Student: What stands out about this site on the DUF5071 domain-containing protein from Paenibacillus?

Tutor: A tryptophan on a helix, next to acidic side chains, with the nanobody's CDR3 loop lying across it. The structures and binding changes we discuss are all computed, and none is measured.

Student: Here is the target: MNLRGYLPKDKMDLEGVAHLKTLSSNELIPLIPDLIEWLQDINWPVASELSKLLMPMEDELIPHIKEIVNSNDSQWKYCILSNLVRNFTTRNKVRLKDELMRLSNNPNNEDIKEEIDNLAKEILNSMD

And here is the starting nanobody: QVQLQESGGGLVQAGSSLRLACAATGSTSSIGSMGWYRQAPGKQRGMVAIIGRIGAKTYADSVKGRFTISRDNAKNTVYLQMNSLKPEDTATYYCHAIQIDLGGSSGSLSTYWGQGTQVTVSS

Computed backbone of the complex, before any changes:
Amino acid sequence: MNLRGYLPKDKMDLEGVAHLKTLSSNELIPLIPDLIEWLQDINWPVASELSKLLMPMEDELIPHIKEIVNSNDSQWKYCILSNLVRNFTTRNKVRLKDELMRLSNNPNNEDIKEEIDNLAKEILNSMD
Amino acid sequence: QVQLQESGGGLVQAGSSLRLACAATGSTSSIGSMGWYRQAPGKQRGMVAIIGRIGAKTYADSVKGRFTISRDNAKNTVYLQMNSLKPEDTATYYCHAIQIDLGGSSGSLSTYWGQGTQVTVSS
């Protein structure tokens, strides 16, 4: 079965996201690299629903999140941190601690404009 | 339109290595993930490895530790280094790519497949 036909067709494709909810976690794993592309802007209609769909897959998301937070795309970082990482278990937040510390202590100018440093500090403080 | 051209397949002994390459040509702006699927006779096509636009990698359990995916974004080319090959790796290997054009108000997604390259691993 070609599971890549389940990918959302555009930013507005909420029906496509609803179809993804019929897939198992194992079926979603190969789709994650492209699903996270739809999280580049928190204001896109599909971003909220995809974040909810992906929340149970914290372990599988970690490698992808590490790449995103190391990128230069501050809006993508914001959506990932606010919609996903902030809601992770403490165990999985700890797996991102080095990245969160770097964002908190060494933000670039665009990260500061998008308040990525403040969001990273919030997440770090929640790890008690 | 994007065209995908695979290369690097062949017949090898178990324990050997091969390196597959897949070059994307045509209208290659906004290429998202690229990757490899494989299909053995009588089986469904299955994911082997996928690499996202920014470098995050996903592997099938059966190839973890033996296969390494990489990409060169300047060349729009994805590679699969296959080490410690086993007879069960015998399959046609298909390149796959997603193109996500985020420049418009709604965005769009297209998918592409290569024609496949045969990998045969004898015992």

Numbering runs straight along each chain, with no antibody scheme. How do the two meet?

Tutor: That tryptophan is the target's W38. CDR3 covers it and reaches the target's loop from L7 to K11. CDR2 lies against the helices bearing P30, E67 and W76, while S33 in CDR1 hydrogen-bonds to the target's R4 and D34. We compare each variant with the incumbent, the best design so far.

Student: What happens with T58D in CDR2, together with I98L and S106G in CDR3?

Tutor: Predicted binding is much weaker, with no reliable placement on the target. Binder I98 normally sits against the target's R4, L7 and D34, S106 pairs its backbone with target K11, and T58 is peripheral. The new charge, the altered branching or the floppier loop could each be responsible.

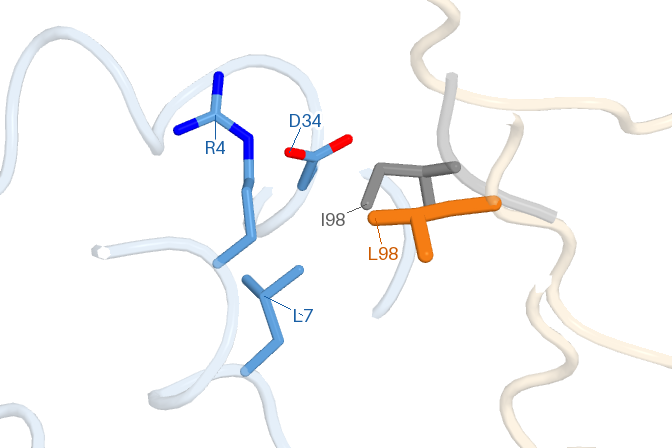
The I98L swap beside target R4, L7 and D34, with the old side chain gray, the new one orange and target residues blue. Throughout, dashed lines are the polar contacts of just the one model drawn; the text follows the consensus of the predictions, so the two can differ.

Student: And T58R alone?

Tutor: It also gives far weaker predicted binding, and no trustworthy complex. Threonine only grazes the target's I29, P33 and H64, so lost contacts explain little. A long, charged side chain may fit poorly beside this largely nonpolar patch.

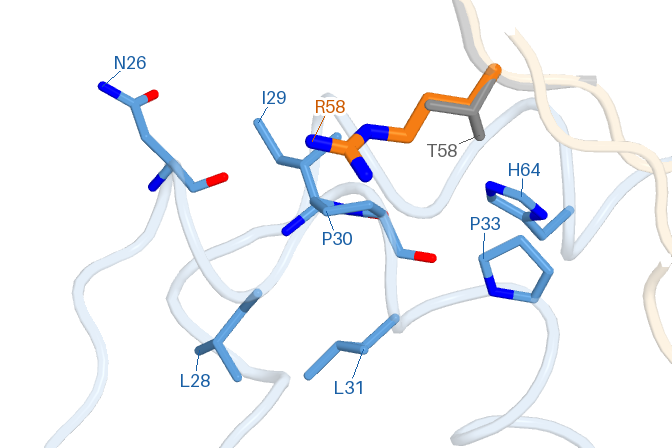
T58R laid onto the earlier design's pose, near target I29, P30, P33 and H64.

Student: What about S105T in CDR3?

Tutor: Predicted binding is essentially unchanged. Either side chain just brushes the target's K11, so the extra methyl group seems to have little to do. The starting design stays.

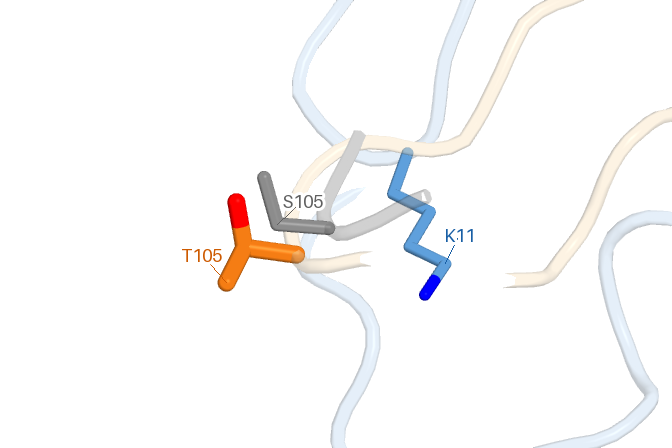
S105T next to target K11.

Student: Suppose we combine S33T, I100Y and S106P.

Tutor: The variant is predicted to bind much more weakly, and its position becomes uncertain. The swaps alter binder S33's hydrogen-bonding side chain, I100's packing on target E37 and W38, and the backbone at 106. Proline has no amide hydrogen to donate, which might upset the pairing with target K11, but no swap is isolated here.

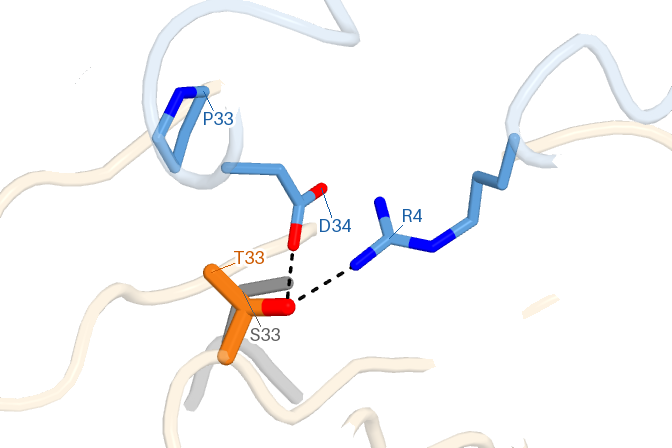
S33T among target R4, P33 and D34.

Student: How does G55I in CDR2 fare with I100L and L102R in CDR3?

Tutor: Far weaker predicted binding, with no dependable pose. Binder L102 rests on the target's W38 and W44, and arginine puts a charge into that aromatic contact. Leucine also reshapes the packing at 100, and isoleucine restricts the backbone at 55, close to target E67. Any of these might contribute.

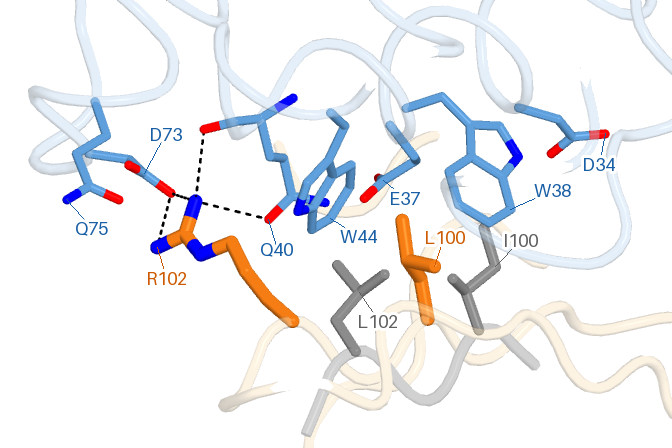
L102R and I100L near target E37, W38, Q40 and W44.

Student: What does L109A do in CDR3?

Tutor: Predicted binding is stronger, so this becomes the incumbent. Leucine touches the target's L7 and W38 and pairs its backbone with K9, whereas alanine keeps only L7. Binder S106 also loses its hold on target D10 and K11, while I100 picks up D34. The smaller residue may let the loop settle differently, though the contacts alone don't explain the gain.

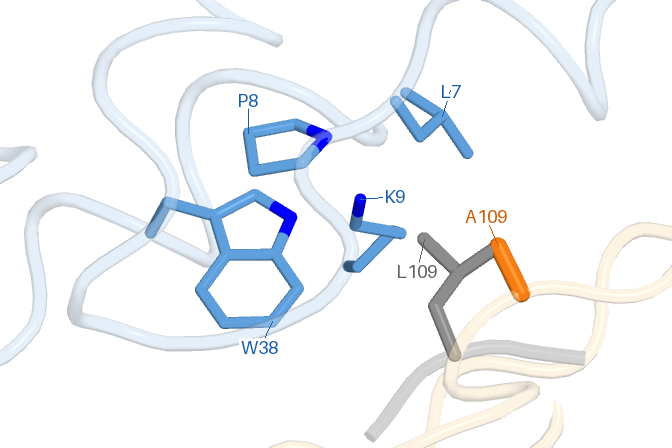
L109A beside target L7, P8, K9 and W38.

Student: On that background, what about R53Y, L102N and S108Q?

Tutor: They leave predicted binding much weaker, and no convincing complex forms. Binder R53, in CDR2, makes a salt bridge with target E37 and leans on W76, and tyrosine cannot supply that charge. Asparagine makes position 102 polar where leucine covers target E37 and W38. Both are plausible costs, although glutamine at the lightly engaged 108 can't be excluded.

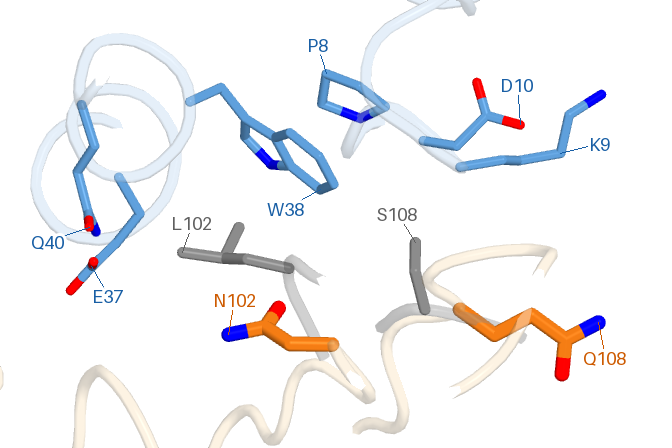
L102N and S108Q laid onto the earlier design's pose, near target K9, E37, W38 and Q40.

Student: And S106L by itself?

Tutor: There is no appreciable change in predicted binding. The incumbent's serine has no lasting contact, while leucine lies against target D10 and restores the backbone pairing with K11. Added contacts need not bring a net gain, and the swap isn't kept.

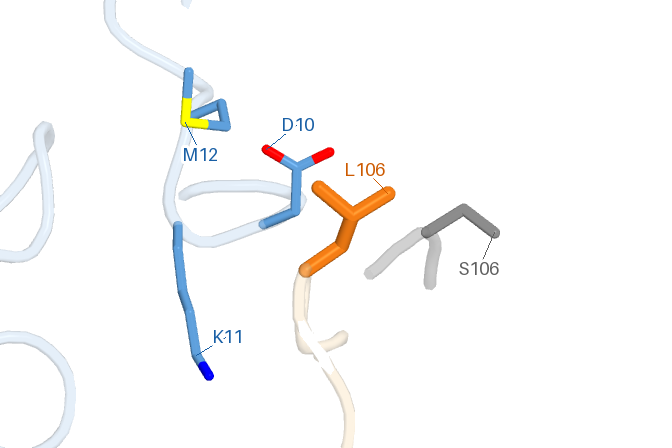
S106L near target D10, K11 and M12, with the old binder laid onto the new pose.

Student: What about D101I, also in CDR3?

Tutor: Predicted binding is weaker. Neither residue makes steady contact with the target, so the interface offers no explanation. Perhaps aspartate supports the loop's shape, or suits an exposed position better than a hydrophobic residue does.

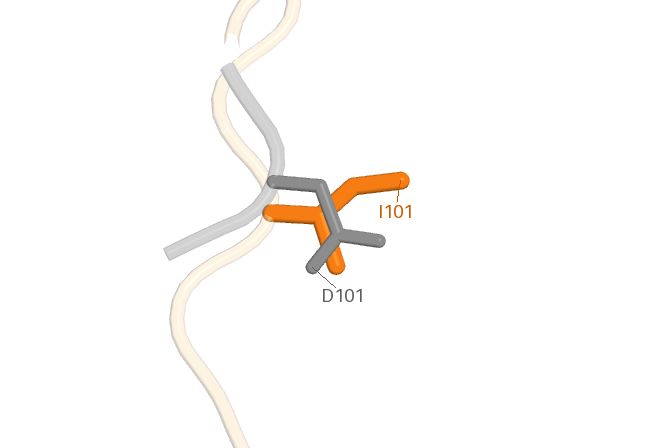
D101I, with no target residue close enough to be drawn.

Student: How does I50Q turn out in CDR2?

Tutor: Much weaker binding is predicted, and the nanobody has no clear placement. Isoleucine sits on the rings of the target's P30 and P33. Proline rings offer a polar amide little to bond with, so this patch probably needs a nonpolar partner.

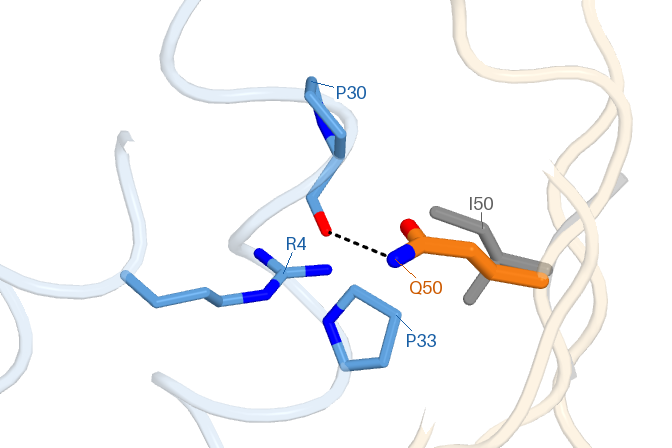
I50Q facing target R4, P30 and P33.

Student: And I98R?

Tutor: Predicted binding is again far weaker, without a credible pose. In the incumbent, isoleucine fits against target L7 and D34. The aspartate might look like a partner for arginine, but the target's own R4 is close by, so crowding and charge repulsion are likely problems.

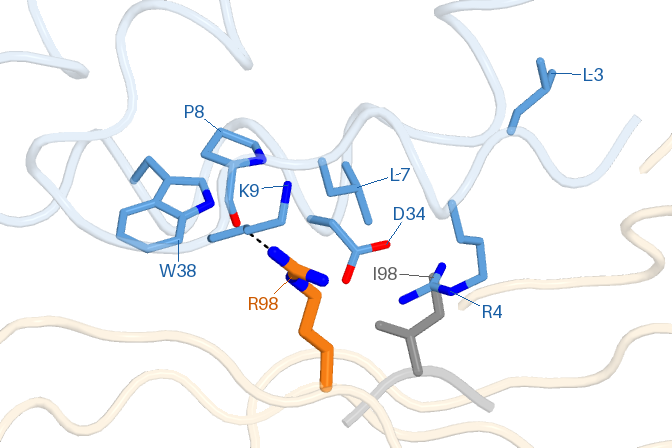
I98R surrounded by target R4, L7, D34 and W38.

Student: What happens with I54L in CDR2, plus I100F and S106L?

Tutor: Predicted binding is much stronger, and the new incumbent carries all three. Binder L54 keeps the target's E67, I68 and W76, and F100 keeps D34, E37 and W38. L106 meets target D10 and M12 and pairs its backbone with K11. Elsewhere, binder S33 and Y37 engage target R4 and Q44 reaches M1, while I98 slips off L7.

Student: Which swap matters?

Tutor: S106L alone makes no real difference to the prediction, which points to the other two or to the combination. Phenylalanine offers a broad face to the target's tryptophan, and leucine may fit its patch more snugly, but we can't separate them.

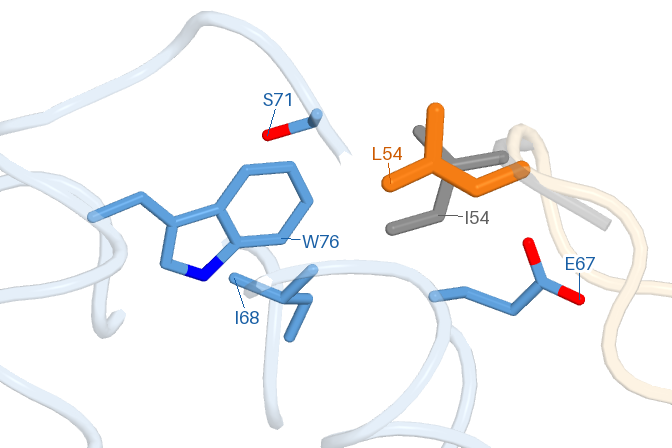
I54L against target E67, I68, S71 and W76.

Student: What about T111E, toward the end of CDR3?

Tutor: This variant has stronger predicted binding and takes over as incumbent. Threonine touches only target R4. Glutamate lies along N2, L3 and R4 and hydrogen-bonds to the backbone of the last two. Amide groups at the start of a helix welcome a carboxylate, which may explain the gain. The binder's framework contacts shift too: Y37 moves from target R4 to M1 and L3, and R45 replaces Q44 on M1. Binder S33 gives up its bond to R4.

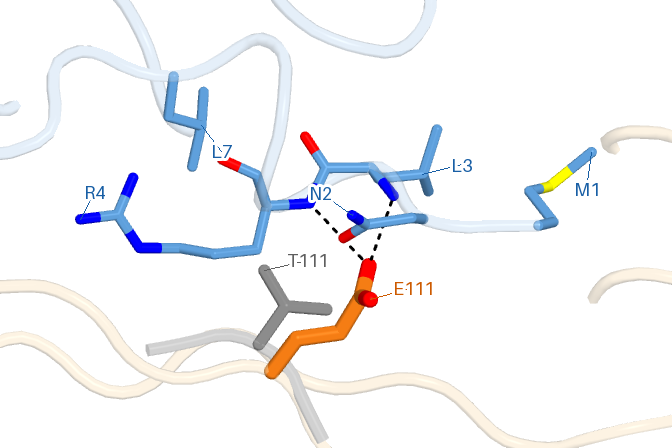
T111E alongside target M1, N2, L3 and R4.

Student: And S33Y in CDR1?

Tutor: Far weaker predicted binding, with no settled pose. The binder's serine hydrogen-bonds to target D34 through both side chain and backbone. Tyrosine retains a hydroxyl but holds it beyond a bulky ring, probably too far out for such a close fit.

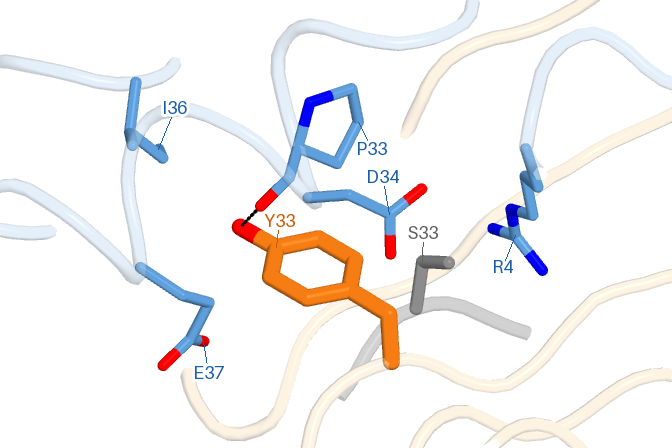
S33Y near target R4, P33, D34 and E37.

Student: What do I50L, F100R and S108R do together?

Tutor: They make predicted binding much weaker. Binder L50 keeps target P30 but loses P33. R100 hydrogen-bonds to the backbone of target D34 and touches E37, yet leaves W38, while R108 rests on K9. Binder L102 also loses target K11 and W44, and H96 loses L3. The new contacts seem a poor exchange for the old packing, though no single swap can be blamed.

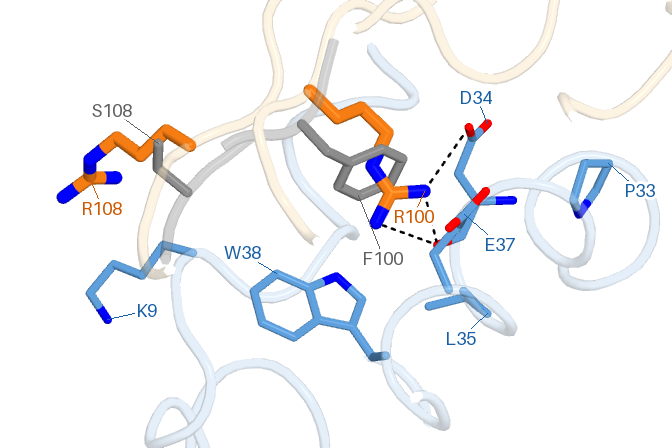
F100R and S108R near target K9, D34, E37 and W38.

Student: How about L54E?

Tutor: Binding is predicted to be far weaker. Glutamate still touches the target's E67 and W76 but loses I68, and it brings a negative charge next to E67. The binder's framework also lets go of target M1 and L3. With isoleucine and leucine both accommodated here, the patch appears to prefer a hydrophobic side chain.

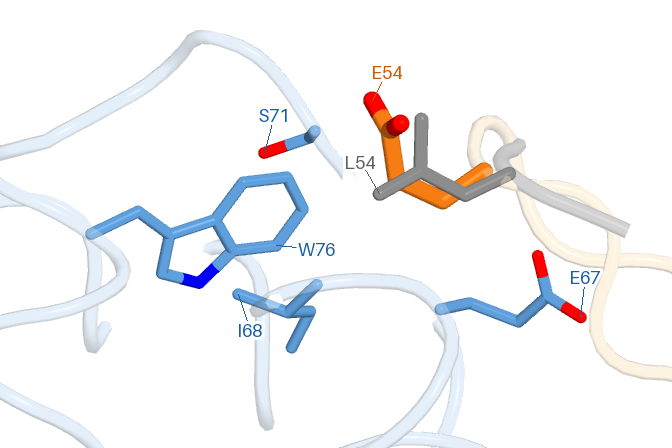
L54E beside target E67, I68, S71 and W76.

Student: And I98K?

Tutor: Predicted binding is much weaker here too. Lysine keeps target D34, loses L7 and places its positive charge near R4. Binder Y37 and H96 gain hydrogen bonds to R4, but S33 loses its backbone bond to D34, and Y37 leaves M1 and L3. As with arginine, repulsion is a reasonable suspect.

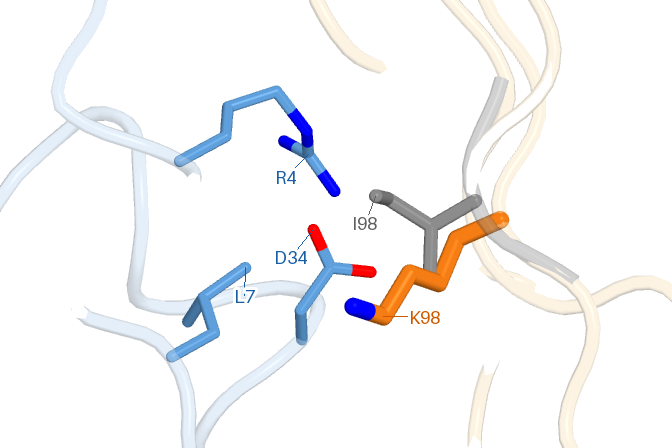
I98K among target R4, L7 and D34.

Student: What about F100T, S105T and G107I?

Tutor: The result is weaker predicted binding. Threonine at 100 has no stable contact where phenylalanine covers target D34, E37 and W38. Binder I107 gains packing on target K11 and W38, but L102, G104 and L106 lose their backbone bonds to K11. S105T is neutral in its earlier prediction and still only skims K11, so the lost ring or the replaced glycine is the likelier cause.

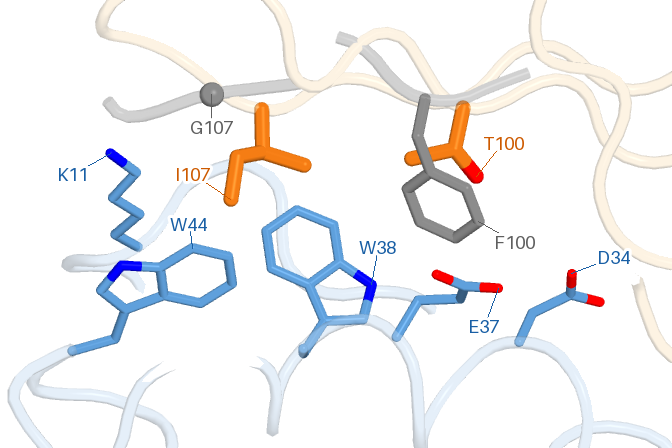
G107I and F100T near target K11, D34, E37, W38 and W44.

Student: Which design comes out best overall?

Tutor: The one carrying I54L, I100F, S106L, L109A and T111E. It has a confidently modelled interface and much stronger predicted binding than the start.

Its sequence is: QVQLQESGGGLVQAGSSLRLACAATGSTSSIGSMGWYRQAPGKQRGMVAIIGRLGAKTYADSVKGRFTISRDNAKNTVYLQMNSLKPEDTATYYCHAIQFDLGGSLGSASEYWGQGTQVTVSS

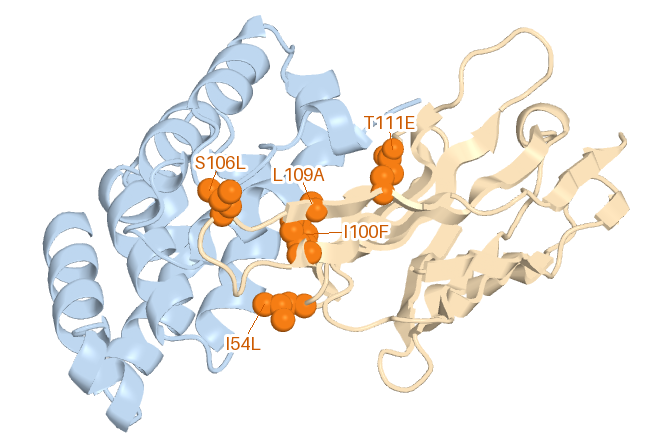
The whole final complex, with the target pale blue, the binder pale orange and side chains that differ from the start as orange spheres.

Student: So what does this target want from a binder?

Tutor: The predictions favor nonpolar side chains at binder position 50 against target P30 and P33, at 54 against I68 and W76, and at 98 against L7. Around target W38, the best design has phenylalanine at 100 and leucine at 102, although neither is tested alone.

They also favor well-placed polar groups: a small serine at binder 33 for target D34, and glutamate at 111 for the backbone of L3 and R4. The best design retains binder R53's salt bridge to target E37 and CDR3's backbone bonds to K11. Alanine is preferred to leucine at 109, while 105 and 106 tolerate threonine and leucine respectively.

On the binder, the predictions argue against positive charge at 98, glutamate at 54, glutamine at 50, a bulky ring at 33, arginine at 58 and isoleucine at 101.